# Fitting an antibody Fv to a tail assembly chaperone

A methionine in a helical stretch was the most distinctive residue of this site, with several heavy-chain side chains of the starting antibody gathered around it. The target was a tail assembly chaperone from metagenomes, possibly just one domain of it.

Target sequence: MRKIKIEKWKSKVPKYDEGKIVGTEDKDEDLLIAFNVLIANKKPEEMPRGLDKFRTFGRLSKAFEKADETGFLELEEADYKFLKDSIEKDVPASWGMNANIMKAMEEFLDAKAEE

Starting Fv: VH: QVQLVQSGAEVKKPGSSVKVSCKASGGTFSNYALSWVRQAPGQGLEWMGWIVTLDGNTNYAQKFQGRVIITADESSNTAYMELNSLKSEDTAVYYCAKVPGTYTGDFYLDLTLNLDIWGQGTMVTVSS VL: DIVLTQTPLSLPVSLGDQASISCRSSQSLQHRFGKNYLHWYLQKPGQSPKLLIYKVSDRASGVPDRFSGSGSGTDFTLKISRVEAEDLGVYFCSQLGYLATTTFGAGTKLELK

Nothing was measured: the complexes were predicted, and each effect on binding was inferred from its modelled interface. HC and LC mark the antibody's heavy and light chains, and numbering is sequential along each chain. Each mutant was made from, and compared with, the best design so far, called the baseline.

## The heavy chain around the target's Met97

The first replacement was HC W50L, in CDR-H2, where the tryptophan lay against the target's Met97. The mutant ranked far worse, and no reliable docking emerged. A broad aromatic face suits a flexible methionine side chain, and leucine probably offered too little surface.

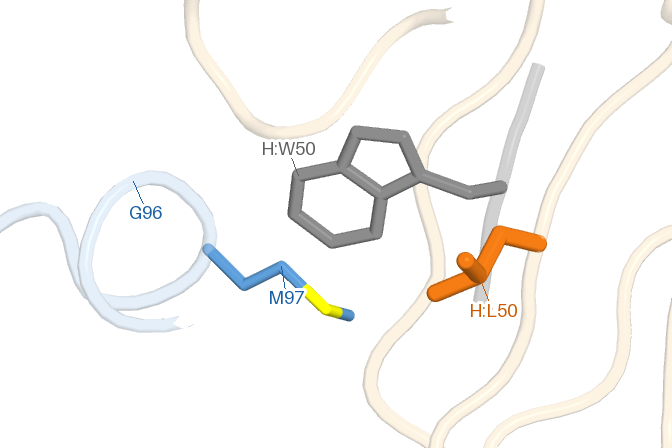
HC W50L near the target's Gly96 and Met97, with the old side chain gray, the new one orange and target residues blue. In every panel, a dashed line is a polar contact in that particular model; the text follows the consensus of the predictions, so the two can differ.

HC S30W and HC L113Y came together. Ser30 in CDR-H1 only grazed the target's Ile21, while Leu113 in CDR-H3 rested on its Ala93, Ser94 and Met97. The pair was predicted to be harmful. The complex was too uncertain to read contacts from, and either large ring could have crowded the interface.

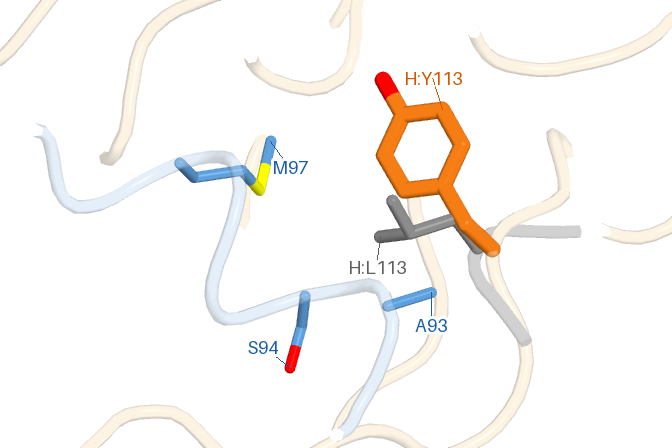
HC L113Y with the target's Ala93, Ser94 and Met97.

## CDR-H3 and its neighboring loops

HC L109K changed a CDR-H3 leucine that just brushed the target's Pro92 and Ser94. This mutant was a better predicted binder and became the baseline. The backbone of HC Lys109 hydrogen-bonded to the target's Ser94, while HC Val52 lost the target's Met97 and HC Asp106 lost its salt bridge to the target's Lys27. Because the new bond used the backbone, lysine may have helped indirectly, by letting the loop settle differently.

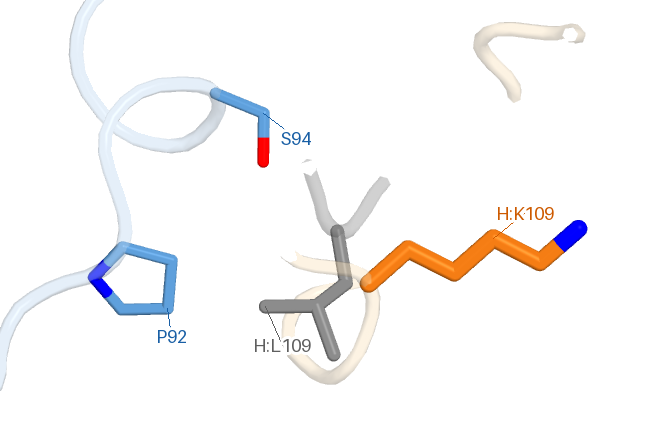
HC L109K beside the target's Pro92 and Ser94.

Next, HC D106S was combined with LC A100W. The aspartate now had no steady partner, and the CDR-L3 alanine sat against the target's Gly96. The modelled interface deteriorated sharply, leaving no trustworthy pose. A glycine lets a partner come very close to the backbone, so there may have been no room for tryptophan.

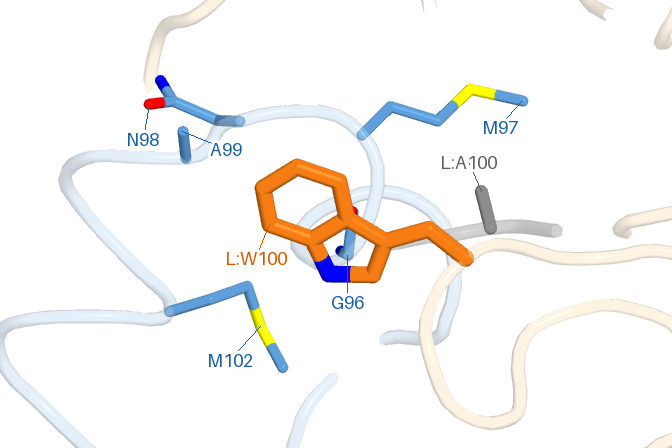
LC A100W with the target's Gly96, Met97, Asn98, Ala99 and Met102.

HC D106S appeared again with HC N31L, which replaced a CDR-H1 asparagine in glancing contact with the target's Ile21. The mutant ranked better, and both replacements were carried forward. HC Leu31 packed against that isoleucine, HC Ser106 hydrogen-bonded to the target's Glu29, and LC Ala100 gained contact with the target's Met97. Both changes made chemical sense: a hydrophobic side chain met another, and a hydroxyl replaced an acid that had started out near Glu29. Their shares could not be separated, but the result pointed to LC A100W as the previous mutant's problem.

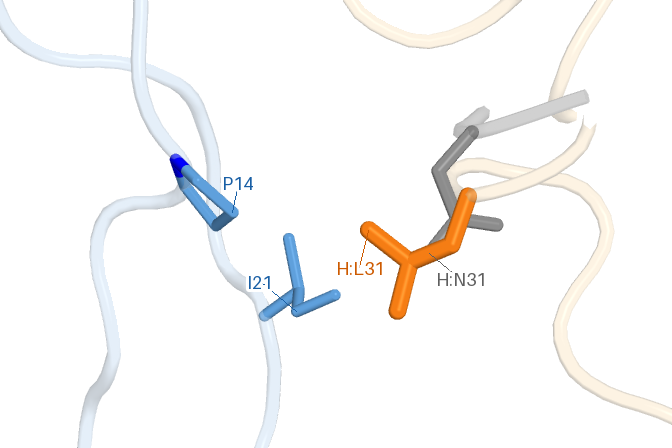
HC N31L near the target's Pro14 and Ile21.

HC L54H and HC L113I exchanged two leucines. The first, in CDR-H2, covered the target's Val13, Pro14 and Thr24, and the second touched its Ala93, Ser94 and Met97. The result was a much poorer predicted binder. HC Ile113 kept the same partners, but HC His54 left its patch for the target's Lys12, and HC Lys109 lost its backbone bond. The polar histidine was the likelier cause, though it was not tested alone.

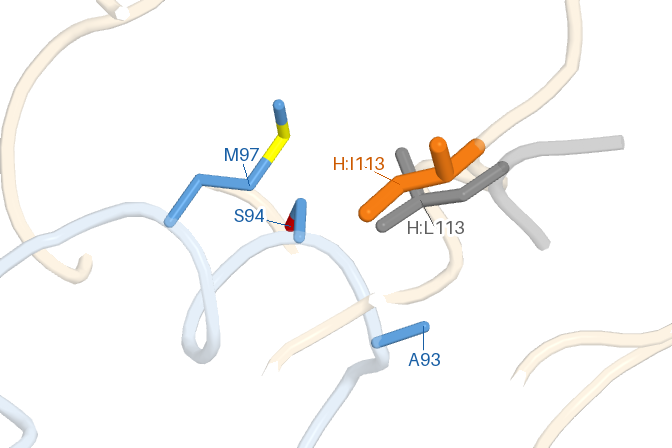
HC L113I against the target's Ala93, Ser94 and Met97.

HC V99I and HC Y103F both fell in CDR-H3, where Val99 had no lasting target contact and Tyr103 leaned on the target's Met97. The modelled interface improved, and both joined the baseline. HC Ile99 still made no steady contact and HC Phe103 stayed on the methionine, but the rest of the loop shifted. HC Gly105 formed a backbone-to-backbone hydrogen bond with the target's Lys12, and HC Phe107 left the target's Glu29, Ile33 and Ala34 for Ser94. HC Tyr108 now occupied that vacated surface and hydrogen-bonded to Glu29. The gain plausibly came from this rearrangement, although neither replacement could be credited alone.

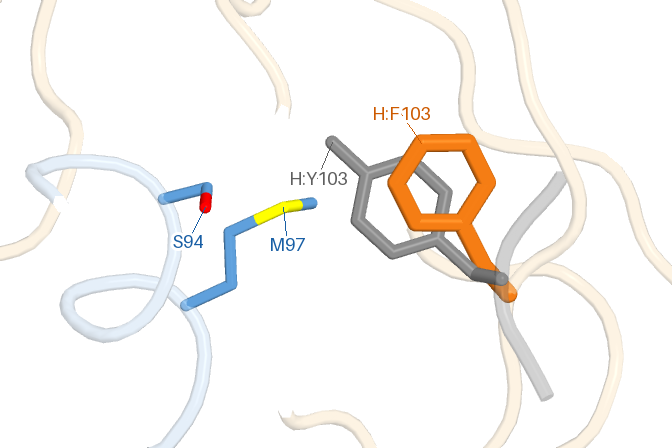
HC Y103F with the target's Ser94 and Met97.

## The flanking helix and strands

LC R32S removed a CDR-L1 arginine that lay along the target's Leu109 and formed a salt bridge with its Asp110. The replacement was predicted to be very harmful. Serine found no steady partner, and neighboring LC Phe33 slid off the target's Ile87, Met105 and Glu106 and onto Ala93. Arginine's reach and charge apparently held this loop against the helix.

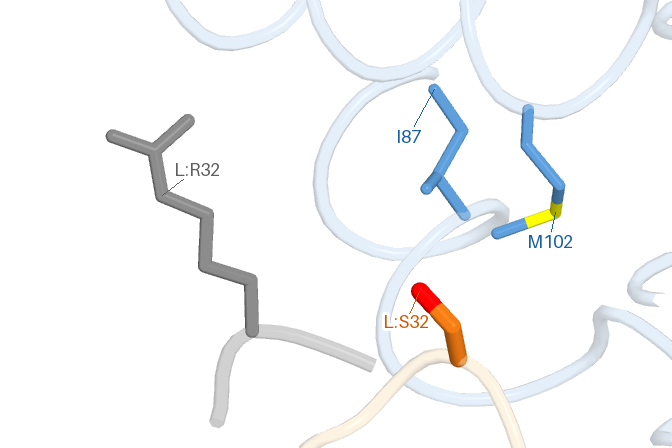
LC R32S with the target's Ile87 and Met102, the old binder overlaid on the new pose.

HC L54N changed only the leucine covering the target's Val13, Pro14 and Thr24. It ranked far worse. Asparagine merely skimmed the target's Lys12 and Thr24, and CDR-H3 shifted, costing HC Tyr108 its bond to the target's Glu29. Asparagine is close to leucine in size, so this result, like the histidine one, suggested that the patch needed a nonpolar partner.

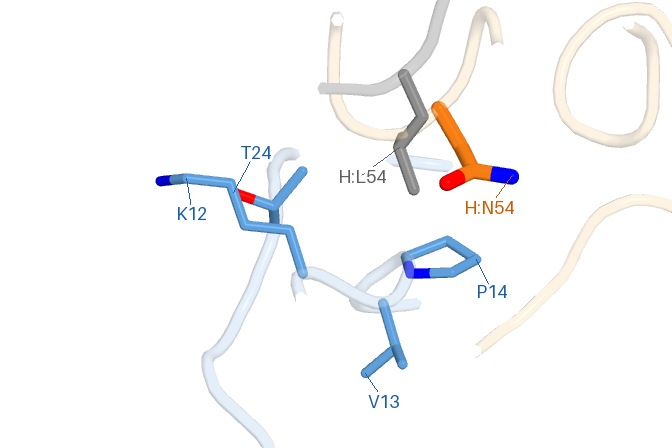
HC L54N near the target's Lys12, Val13, Pro14 and Thr24.

HC G105S was paired with LC R32T. The glycine's backbone bonded to the target's Ser11 and Lys12, and the arginine held its Leu109 and Asp110. The modelled interface deteriorated badly. HC Ser105 made only faint contacts, LC Thr32 barely reached the target's Glu88, and HC Phe107 returned to its earlier site. Serine may have disturbed a backbone shape that favors glycine, but losing the arginine had already been enough for a drop like this.

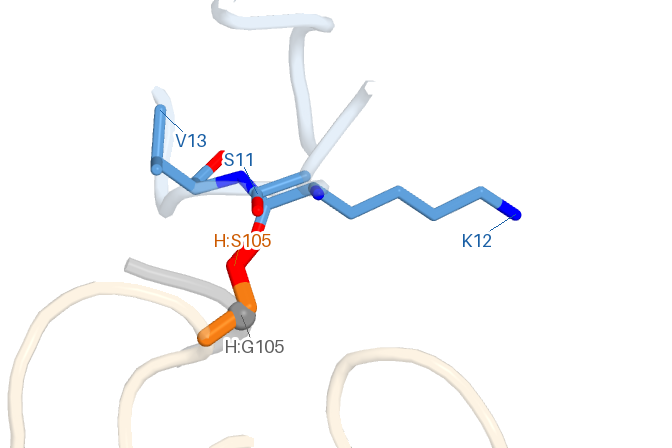
HC G105S alongside the target's Ser11, Lys12 and Val13.

## Loops around the target's Pro92 to Leu109

HC D110Y and LC A100V replaced an aspartate resting on the target's Pro92 and an alanine touching its Gly96 and Met97. This was a far poorer predicted binder. HC Tyr110 kept the proline and added the target's Asn41, while LC Val100 kept the alanine's partners. However, HC Tyr108 lost the target's Glu29 as HC Phe107 moved back. Extra bulk at either position may have unsettled CDR-H3.

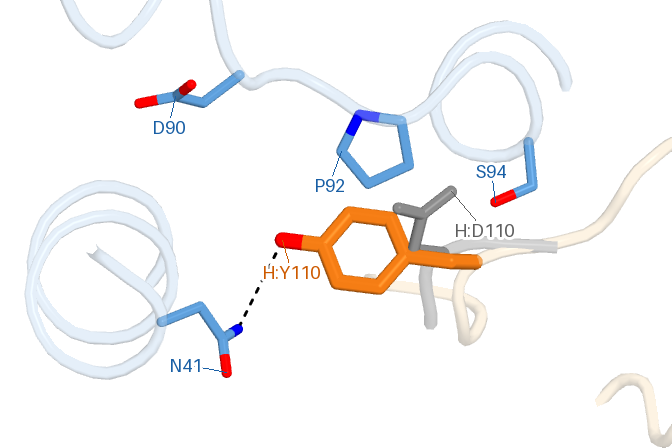
HC D110Y with the target's Asn41, Asp90, Pro92 and Ser94.

HC D110N altered the same aspartate on the target's Pro92, this time with LC L96I, where the leucine touched the target's Ala93. The mutant ranked worse. LC Ile96 retained its contact, HC Asn110 hardly touched the proline, and the bonds from HC Gly105 and Tyr108 to the target's Ser11 and Glu29 disappeared. The contacts did not explain why such conservative changes moved the loop.

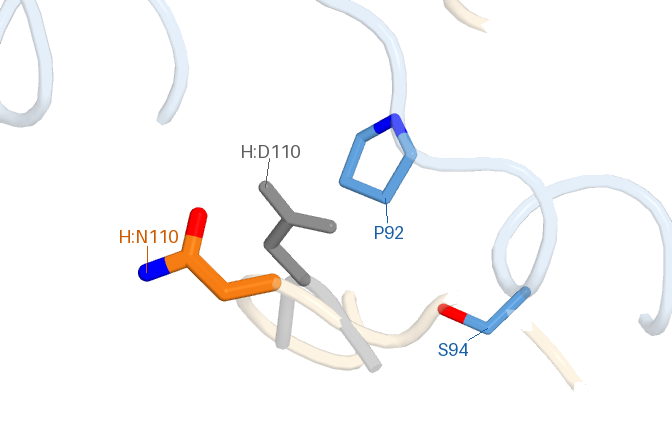
HC D110N near the target's Pro92 and Ser94.

HC W50M and LC F33L took away two aromatic rings. The tryptophan lay on the target's Met97, and the phenylalanine spanned its Ile87, Met102, Met105, Glu106 and Leu109. Together they were predicted to be strongly harmful. HC Met50 still touched the methionine, LC Leu33 kept everything but Ile87, and CDR-H3 again lost its bonds from Gly105 to Ser11 and from Tyr108 to Glu29. Smaller side chains probably filled these sites less well, consistent with HC W50L.

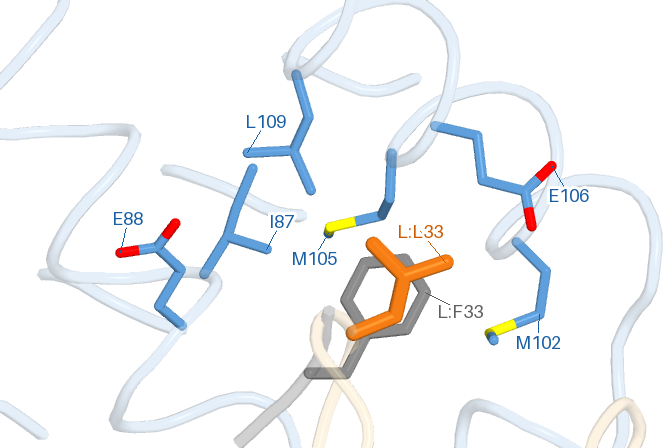
LC F33L with the target's Ile87, Glu88, Met102, Met105, Glu106 and Leu109.

HC S106G and HC K109Y replaced the serine bonded to the target's Glu29 and the lysine whose backbone bonded to its Ser94. The mutant ranked much worse. HC Gly106 made only passing contacts, HC Tyr109 lay on the target's Asn41 and Pro92, and HC Gly105 lost its bonds to the target's strand. Glycine's flexibility and missing hydroxyl, or tyrosine's bulk, could have undone the loop's arrangement.

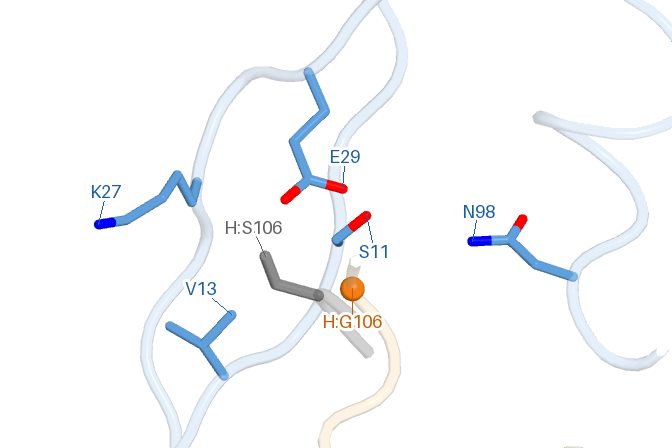
HC S106G with the target's Ser11, Val13, Lys27, Glu29 and Asn98.

## What the target wanted from a binder

The best design carried HC N31L, V99I, Y103F, D106S and L109K, with the LC unchanged. It ranked far better than the start and had a confidently predicted interface.

Best design: VH: QVQLVQSGAEVKKPGSSVKVSCKASGGTFSLYALSWVRQAPGQGLEWMGWIVTLDGNTNYAQKFQGRVIITADESSNTAYMELNSLKSEDTAVYYCAKIPGTFTGSFYKDLTLNLDIWGQGTMVTVSS VL: DIVLTQTPLSLPVSLGDQASISCRSSQSLQHRFGKNYLHWYLQKPGQSPKLLIYKVSDRASGVPDRFSGSGSGTDFTLKISRVEAEDLGVYFCSQLGYLATTTFGAGTKLELK

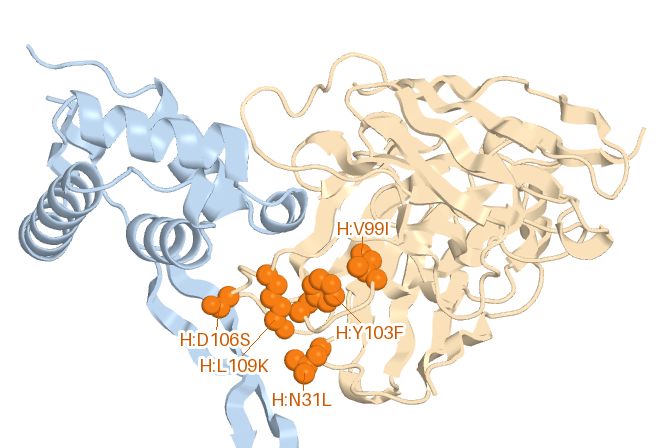
The whole final complex, with the target pale blue, the binder pale orange and side chains differing from the start as orange spheres.

The predictions favored hydrophobic cover for the target's Met97, from HC Trp50, Phe103 and Leu113, with a small LC Ala100 beside the target's Gly96. On the strands, they favored nonpolar HC Leu54 over Val13, Pro14 and Thr24. Along the helix, they favored a long, positive LC Arg32 at the target's Asp110, next to the aromatic LC Phe33. The clearest evidence was for HC Trp50, HC Leu54 and LC Arg32, each of which was replaced alone.

In CDR-H3, the favored arrangement had HC Gly105 paired with the target's strand, HC Ser106 and Tyr108 offering hydroxyls to the target's Glu29, and HC Lys109 bonding through its backbone to the target's Ser94. HC Tyr108 also covered the target's hydrophobic Ile33, Ala34, Val37, Trp95 and Ile101.

The predictions argued against shrinking HC Trp50, making HC Leu54 polar or swapping LC Arg32 for a short, neutral residue. Less directly, they disfavored bulk at LC position 100 and changes that shifted CDR-H3 out of this arrangement, even when the new side chain picked up a contact of its own.